# A minibinder for a Haloferula SpoVT-AbrB domain protein

Target, a SpoVT-AbrB domain-containing protein from Haloferula: MSAPTKVYESHYDYKMDPKNRVSVPVAFRPDEEGESIRLQVSKEHQEKVIKVFSDAAFQDKFRQIQEAEIPPANKQRLAGALRMSSKEATISGQGKLTVPKEWAEKIGLKAEGPVILAGRDSYYIICSEDSFSRIVEADLGMDDGGLGVL

Starting binder, 64 residues: SSSTEDEAFEFLVEMFSMGFIDTREAARLIRRIQSAAENGNEEELEKLREELKKFLDEFERDLQ

Folding the sequences together gives this model.
């Protein structure tokens, strides 16, 4: 068993405020106020999303790089890229997370528009309603594809 | 390493830095690029380079 892993379940329908902040449900918040989290623009299936990791889960990504069967120079470049592409953040005392404007635009979020926060077990995602619908469809198709198409 | 190999690797790292592929995907692609280069498989190297470039060009266009 590696370092403690937080599990993220369910999904929540919120709205981005005028300052590009979104509410985070209590269940998704770190145990300690002010504790660091990590944001990364990424993909869930074919959808652009922001993935949110606990610091511990994010450190696990670095361990995965170090354990990969690739040359050390490549490990160094991937680790550097991972640090450059992620953003440390905190959730405010009022339970708000600021989403970088450029990243919100990248994943199709609109100012003051709807936002979905959805648990994906060891991380959660921030995405648009449309992206969430397609993610759910892909999850079901992936299950059907593995069960019904084979 | 060849110019094609170097470009494919640079595109791969860019995709990884943007979060479009995870560590497992990145490692698998690195091994494919290296295997193709070691075997002198220039067709596979060019295919990989073009595919990675196409994905990056599409994503960068969408971000601008």
């Amino acid at each position: 068993m590696s370092a403690p892993t937080k599990v993220y379940e369910s999904h929540y329908d919120y709205k981005m405020d005028p300052k590009n902040r979104v509410s985070v449900p209590v269940a998704f918040r770190p145990d300690e106020e002010g504790e660091s989290i990590r944001l990364q623009v990424s993909k869930e299936h074919q959808e652009k999303v922001i993935k949110v990791f606990s610091d511990a889960a994010f450190q696990d990504k670095f361990r995965q790089i170090q354990e990969a069967e690739i040359p050390p120079a490549n490990k160094q470049r991937l680790a550097g890229a991972l640090r450059m592409s992620s953003k440390e953040a905190t959730i405010s005392g009022q339970g708000k997370l600021t989403v970088p404007k450029e990243w919100a635009e990248k994943i199709g979020l609109k100012a003051e528009g709807p936002v979905i926060l959805a648990g994906r077990d060891s991380y959660y995602i921030i995405c648009s309603e449309d992206s969430f619908s397609r993610i759910v469809e892909a999850d079901l198709g992936m299950d059907d594809g593995g069960l019904g198409v084979l | 390493s060849s110019s094609t190999e170097d470009e494919a690797f640079e595109f791969l790292v860019e995709m990884f830095s943007m979060g479009f592929i995870d560590t497992r995907e990145a490692a698998r692609l690195i091994r494919r690029i290296q295997s193709a280069a070691e075997n002198g498989n220039e067709e596979e190297l060019e295919k990989l380079r073009e595919e990675l470039k196409k994905f990056l060009d599409e994503f960068e266009r969408d971000l601008q």

The site centred on a helical face of the target, where nonpolar I65, A68, I70, L78, A81 and L82 lay among polar Q64, N74 and R77. It extended to strand residues Q40 to K43 and K48, and to the tail from L147 to L150. The binder began with F9, F16 and S17 of helix 1 and T23, A26, I30 and Q34 of helix 2 against the helical region. Its connecting loop and helix 3 reached the strands.

All structures and outcomes here were computed rather than measured, and real binding may differ.

## The target's helical face

In round 1, the I30→L variant was predicted to be a weaker binder than the current lead, then the starting design. I30, in helix 2, had rested against the target's I70, N74 and L78, whereas the variant could not be placed reliably. Leucine has the same volume as isoleucine but branches farther from the backbone, so the loss suggested a problem of shape.

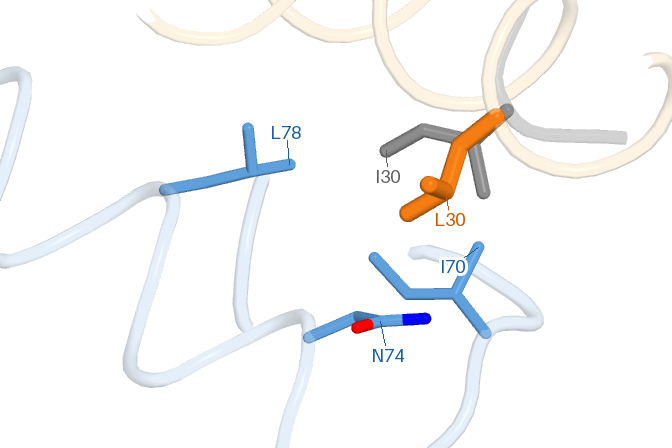
I30→L beside target I70, N74 and L78, with the old side chain in gray, the new one in orange and target residues in blue. Dashes in these pictures mark polar contacts in a single prediction; the text counts only contacts that most of the models share.

The A27→M + L63→A variant of round 2, set against the current lead, was a weaker binder in the model. A27 had only grazed the target's A68 and I70, and L63, in helix 3, had leaned on the target's K106. No dependable pose emerged. The long methionine may have fitted poorly, or the shortened residue 63 may have lost useful contact.

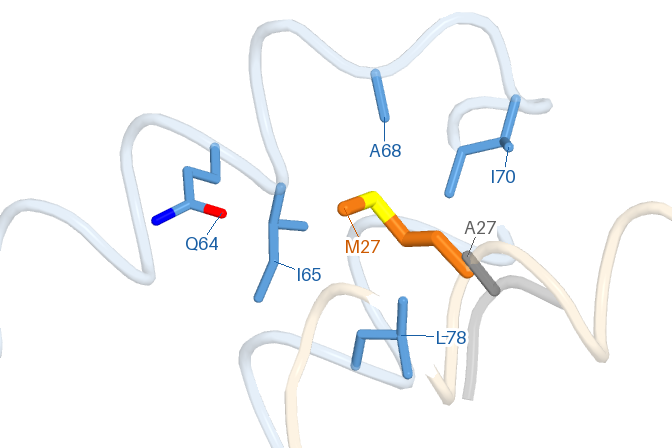
A27→M with target Q64, I65, A68, I70 and L78.

For F16→Q + F20→L in round 3, predicted binding was much lower. F16 had covered the target's I65, L78, A81 and L82, while F20, in the loop, had lain against the target's K43. The variant's position was uncertain. A polar amide would be costly to bury on that nonpolar patch, although the loss of the F20 ring could also have contributed.

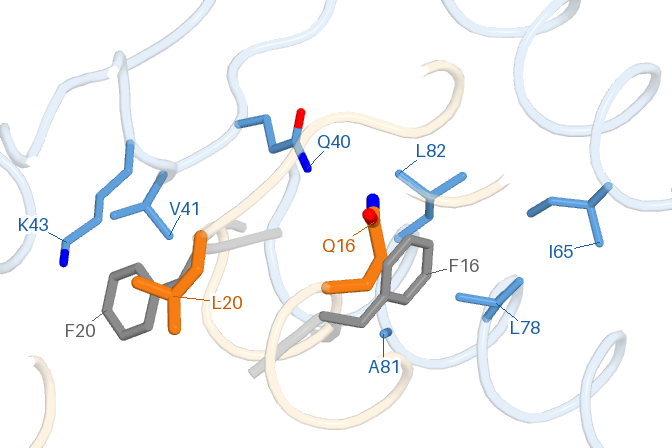
F16→Q + F20→L with target Q40, V41, K43, I65, L78, A81 and L82.

Round 4 assessed F16→W + L63→F, and the binder was predicted to underperform the current lead badly. Both residues remained hydrophobic but grew, and no convincing complex formed. Tryptophan may have been too large for the patch that F16 had occupied, but its effect could not be separated from that of the new ring at position 63.

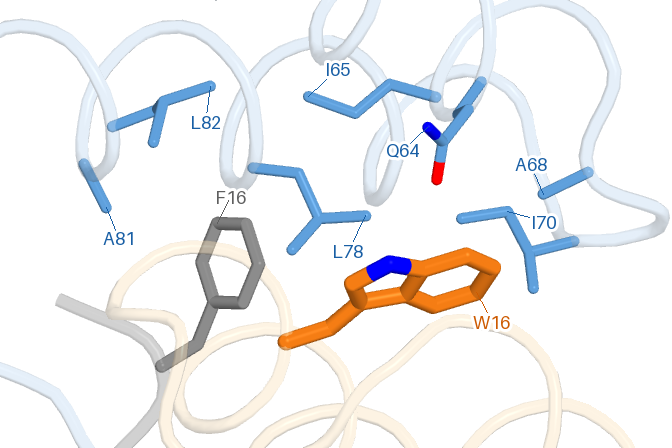
F16→W with target Q64, I65, A68, I70, L78, A81 and L82.

In round 5, the I30→Y variant was expected to bind more weakly than the current lead. As with leucine, a defined fit against the target's I70, N74 and L78 gave way to an uncertain pose. The two results together implied little room for bulk far from the backbone at position 30.

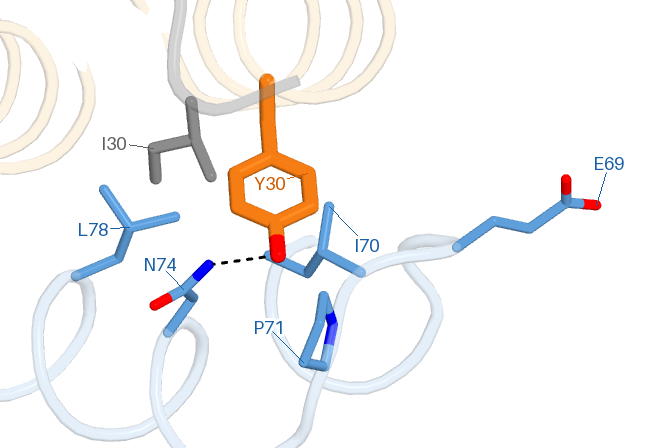
I30→Y with target E69, I70, P71, N74 and L78.

Set against the current lead, the A27→I variant of round 6 was a far stronger binder in the prediction. Where alanine had scarcely reached the target's A68 and I70, isoleucine settled against its Q64 and A68, and the binder's R31 gained a salt bridge to the target's E69. A compact, branched side chain probably filled space that alanine had left empty. The mutation was carried forward, and this variant became the current lead.

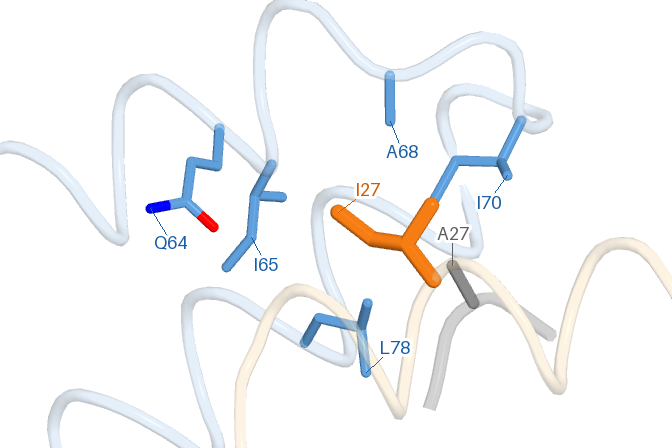
A27→I with target Q64, I65, A68, I70 and L78.

## Charged and nonpolar contacts of helices 1 and 2

For E10→Q in round 7, computed binding was lower. E10, in helix 1, had formed a salt bridge with the target's R77, whereas glutamine made no lasting contact. Because the two side chains are nearly the same size, the negative charge was the likely source of the difference.

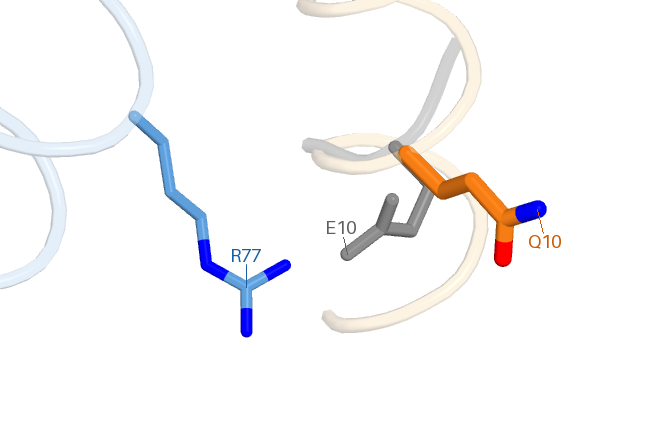
E10→Q with target R77.

Round 8 tested M15→Y + E25→R, which fell far below the current lead in the model. M15 had touched L147 in the target's tail, and tyrosine did not hold that contact. Position 25 had no stable partner on the target with either charge. The binder's E10 also lost its bridge to target R77, and its A26 lost contact with target L78. The disturbance thus spread beyond the mutated residues, though which one caused it remained unresolved.

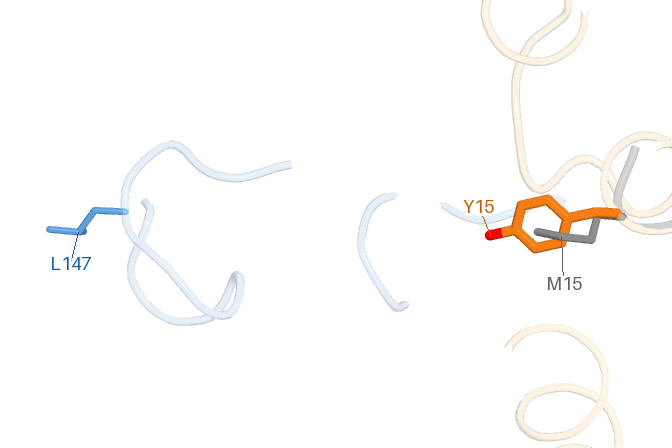
M15→Y with target L147.

In round 9, the F16→S variant was predicted to be a much weaker binder than the current lead. The ring had been seated on the target's L78, A81 and L82, and with serine the binder found no reliable placement. This single mutation suggested that the patch needed nonpolar cover, which a small hydroxyl-bearing side chain could not supply.

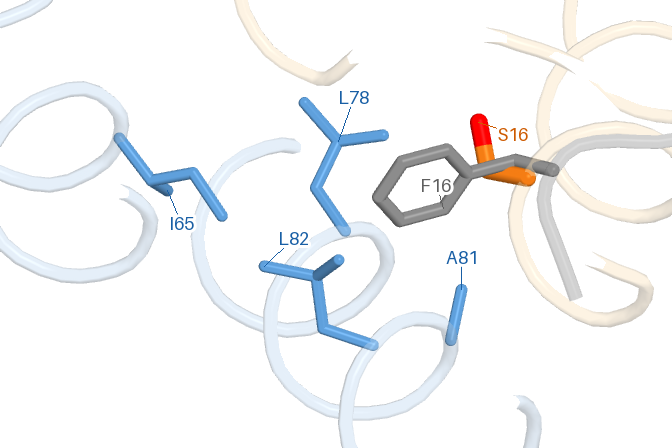
F16→S with target I65, L78, A81 and L82.

The I27→R + D62→V variant of round 10, compared with the current lead, was expected to bind far more weakly. I27 had fitted against the target's Q64 and A68, while D62 had only brushed its K48. The new pose was unresolved. A long, charged arginine seemed a poor substitute in a snug nonpolar contact, but removing an acid near the target's lysine may also have mattered.

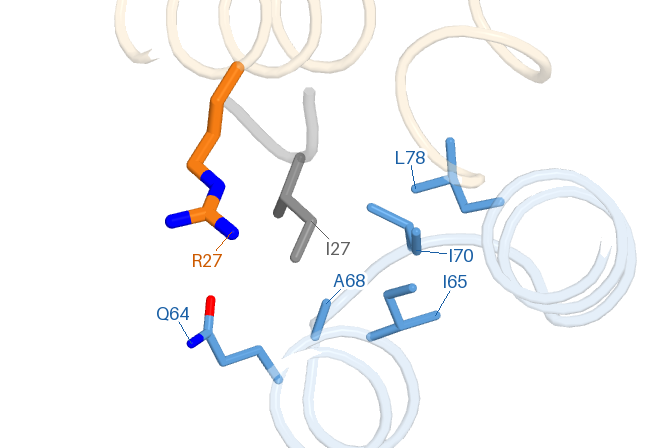
I27→R, laid onto the earlier design's pose, with target Q64, I65, A68, I70 and L78.

## The loop, helix 2 and the margins of the site

For G19→S + R31→G in round 11, modelled binding was lower. Serine kept the backbone hydrogen bond from this loop position to the target's S42. It added hydrogen bonds to the target's Q40 and to the backbones of V41 and K43, and nestled along that strand. Glycine, however, gave up both R31's salt bridge and its hydrogen bond to the backbone of target E69. That loss, or glycine's tendency to loosen a helix, may have outweighed the new contacts, but serine was not tested alone.

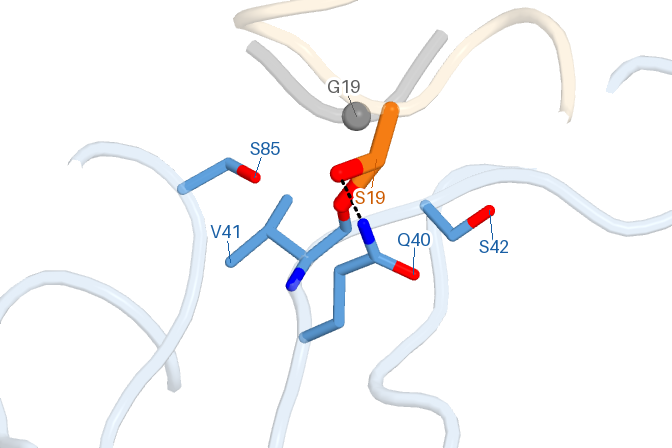
G19→S with target Q40, V41, S42 and S85.

Round 12 assessed I27→F, and the binder was computed to trail the current lead by a wide margin. Isoleucine's contacts with the target's Q64 and A68 were replaced by no trustworthy arrangement. Hydrophobicity alone was evidently insufficient, and the space that admitted isoleucine was probably too tight for a rigid ring.

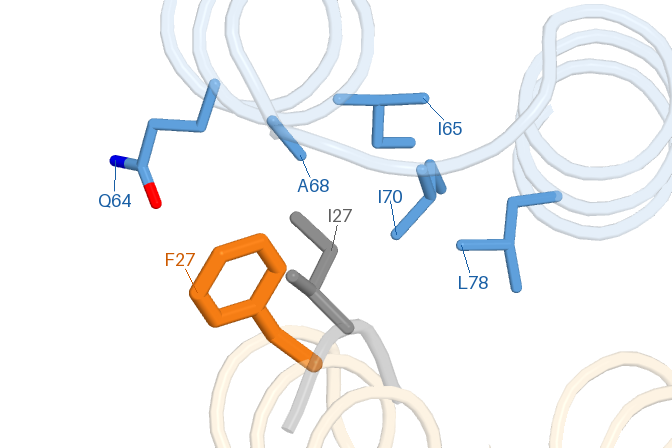
I27→F with target Q64, I65, A68, I70 and L78.

In round 13, the R28→M + L29→S variant was a weaker predicted binder than the current lead. Position 28 only skimmed the target's L150 before and after. L29 had pressed against that leucine, whereas serine made just glancing contact with target V149 and L150. The binder's R31 also lost its hydrogen bond to the backbone of target E69. Reduced nonpolar contact with the tail was a plausible cause, though neither mutation was isolated.

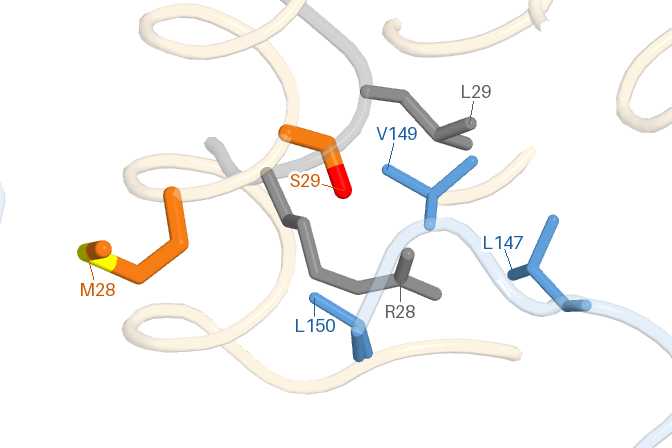
R28→M + L29→S with target L147, V149 and L150.

Relative to the current lead, the S17→L + F55→W variant of round 14 was modelled as a weaker binder. Leucine retained serine's contact with the target's A81 and reached its M84 as well. In helix 3, F55 had spanned the target's K43 and L147, but tryptophan kept only L147. The lost lysine contact may have cost more than leucine gained, or either larger residue may have strained the fit.

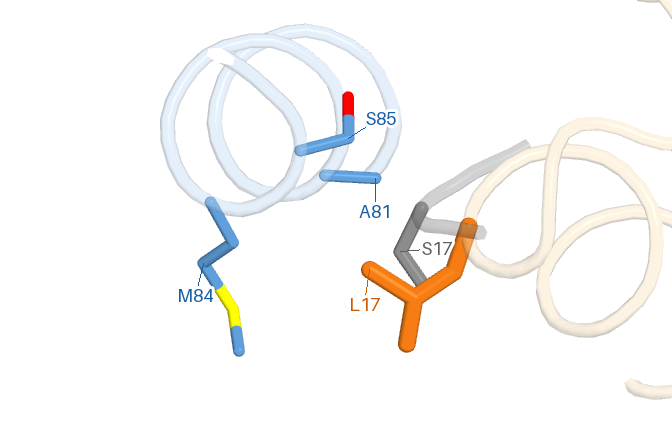
S17→L with target A81, M84 and S85.

For G19→L in round 15, predicted binding dropped sharply. Glycine had hydrogen-bonded through its backbone to the target's S42, and the leucine variant had no well-defined pose. Since serine had been accommodated here, bulk was a likely obstacle where the loop ran close to the target's strand.

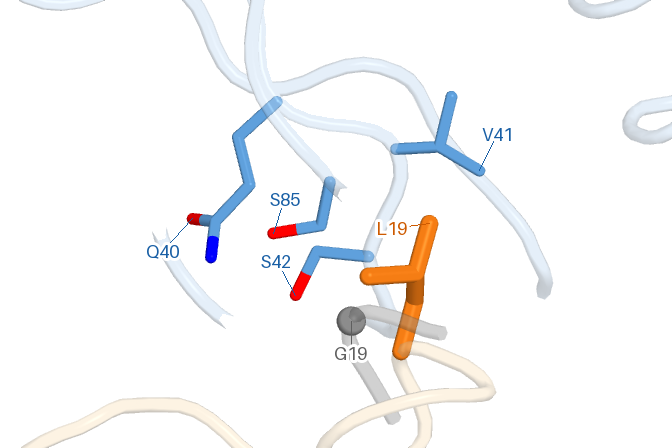
G19→L with target Q40, V41, S42 and S85.

## Around target L78 and K48

Round 16 examined L12→Y, which was predicted to underperform the current lead. L12, in helix 1, had lightly touched the target's L78. Tyrosine made no persistent contact, and the binder shifted. Its I27 and R31 gained contacts with target I65 and I70, respectively, but its S17, G19 and A26 lost theirs with target A81, S42 and L78. The larger ring may have altered the packing of the binder's own helices.

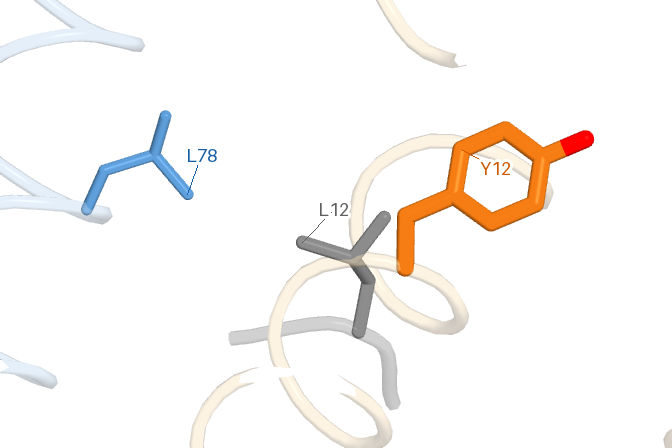
L12→Y with target L78.

In round 17, the F16→V + I30→A variant was predicted to be a stronger binder than the current lead. Valine kept the target's A81 and L82 but no longer reached L78. Alanine only grazed the target's I70 and L78, where isoleucine had met both and N74. Elsewhere, the binder's F9 gained target L78, its I27 gained target I65 and its L29 gained target V149, while its A26 and Q34 lost target L78 and P71. Two smaller nonpolar residues may have let the helices settle more favorably, although neither could be credited alone. Both mutations were carried forward into the new current lead.

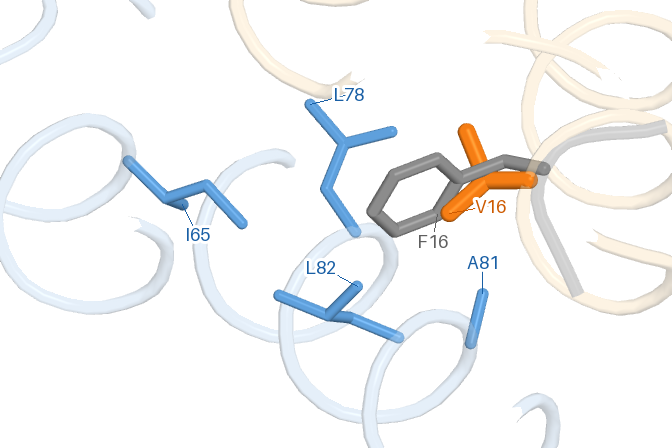
F16→V with target I65, L78, A81 and L82.

The R24→P + L63→W variant of round 18, set against that lead, was a much weaker binder by prediction. R24 had lain along the target's Q64 and L63 against its K48, and the variant could not be positioned with confidence. Proline may have distorted the start of helix 2 while removing the arginine contact, and tryptophan may have crowded the target's lysine.

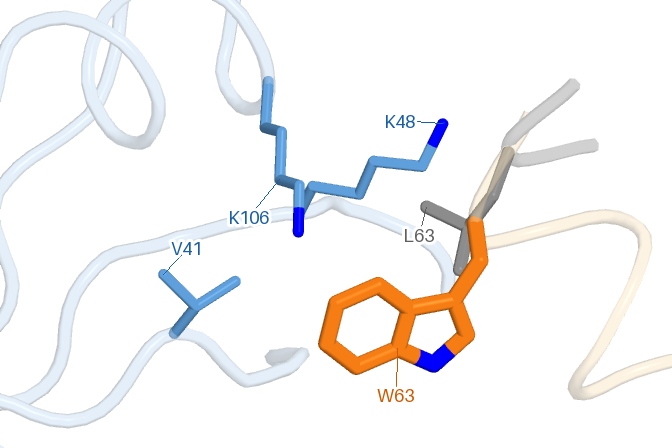
L63→W, laid onto the earlier design's pose, with target V41, K48 and K106.

## The interface as a whole

The best design combined F16→V + A27→I + I30→A. It was predicted to bind far better than the starting design, with a confidently modelled interface.

Final sequence: SSSTEDEAFEFLVEMVSMGFIDTREAIRLARRIQSAAENGNEEELEKLREELKKFLDEFERDLQ

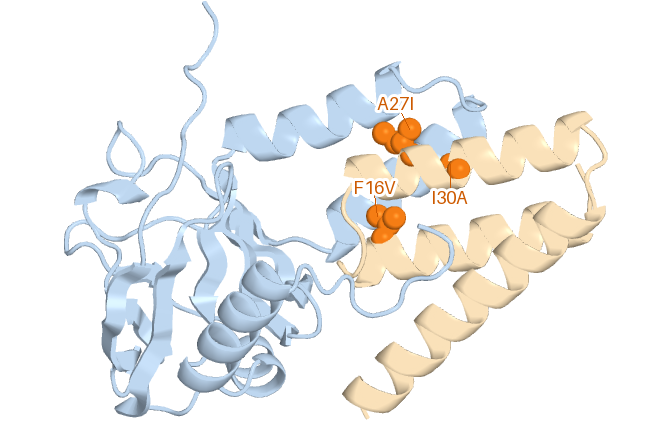
The whole final complex, with the target in pale blue, the binder in pale orange and the side chains that differ from the start as orange spheres.

The predictions favored nonpolar side chains of moderate size against this target's helical face. Binder position 27 did best with isoleucine against target Q64, I65 and A68. Position 16 appeared to need a nonpolar residue over target A81 and L82, with valine preferred when paired with alanine at 30. The binder's F9 then covered target L78.

Around this core, the favored design kept an acid at binder position 10 for target R77, arginine at 31 for target E69, and glycine at 19 beside target S42. The binder's L29 met the target's tail at V149 and L150, and its F55 spanned target K43 and L147.

The predictions argued against a polar residue at binder position 16, aromatic rings at 12, 27 or 30, leucine at 19 or 30, and loss of the charge at 10. Overall, they favored close shape matching and retained salt bridges over added bulk.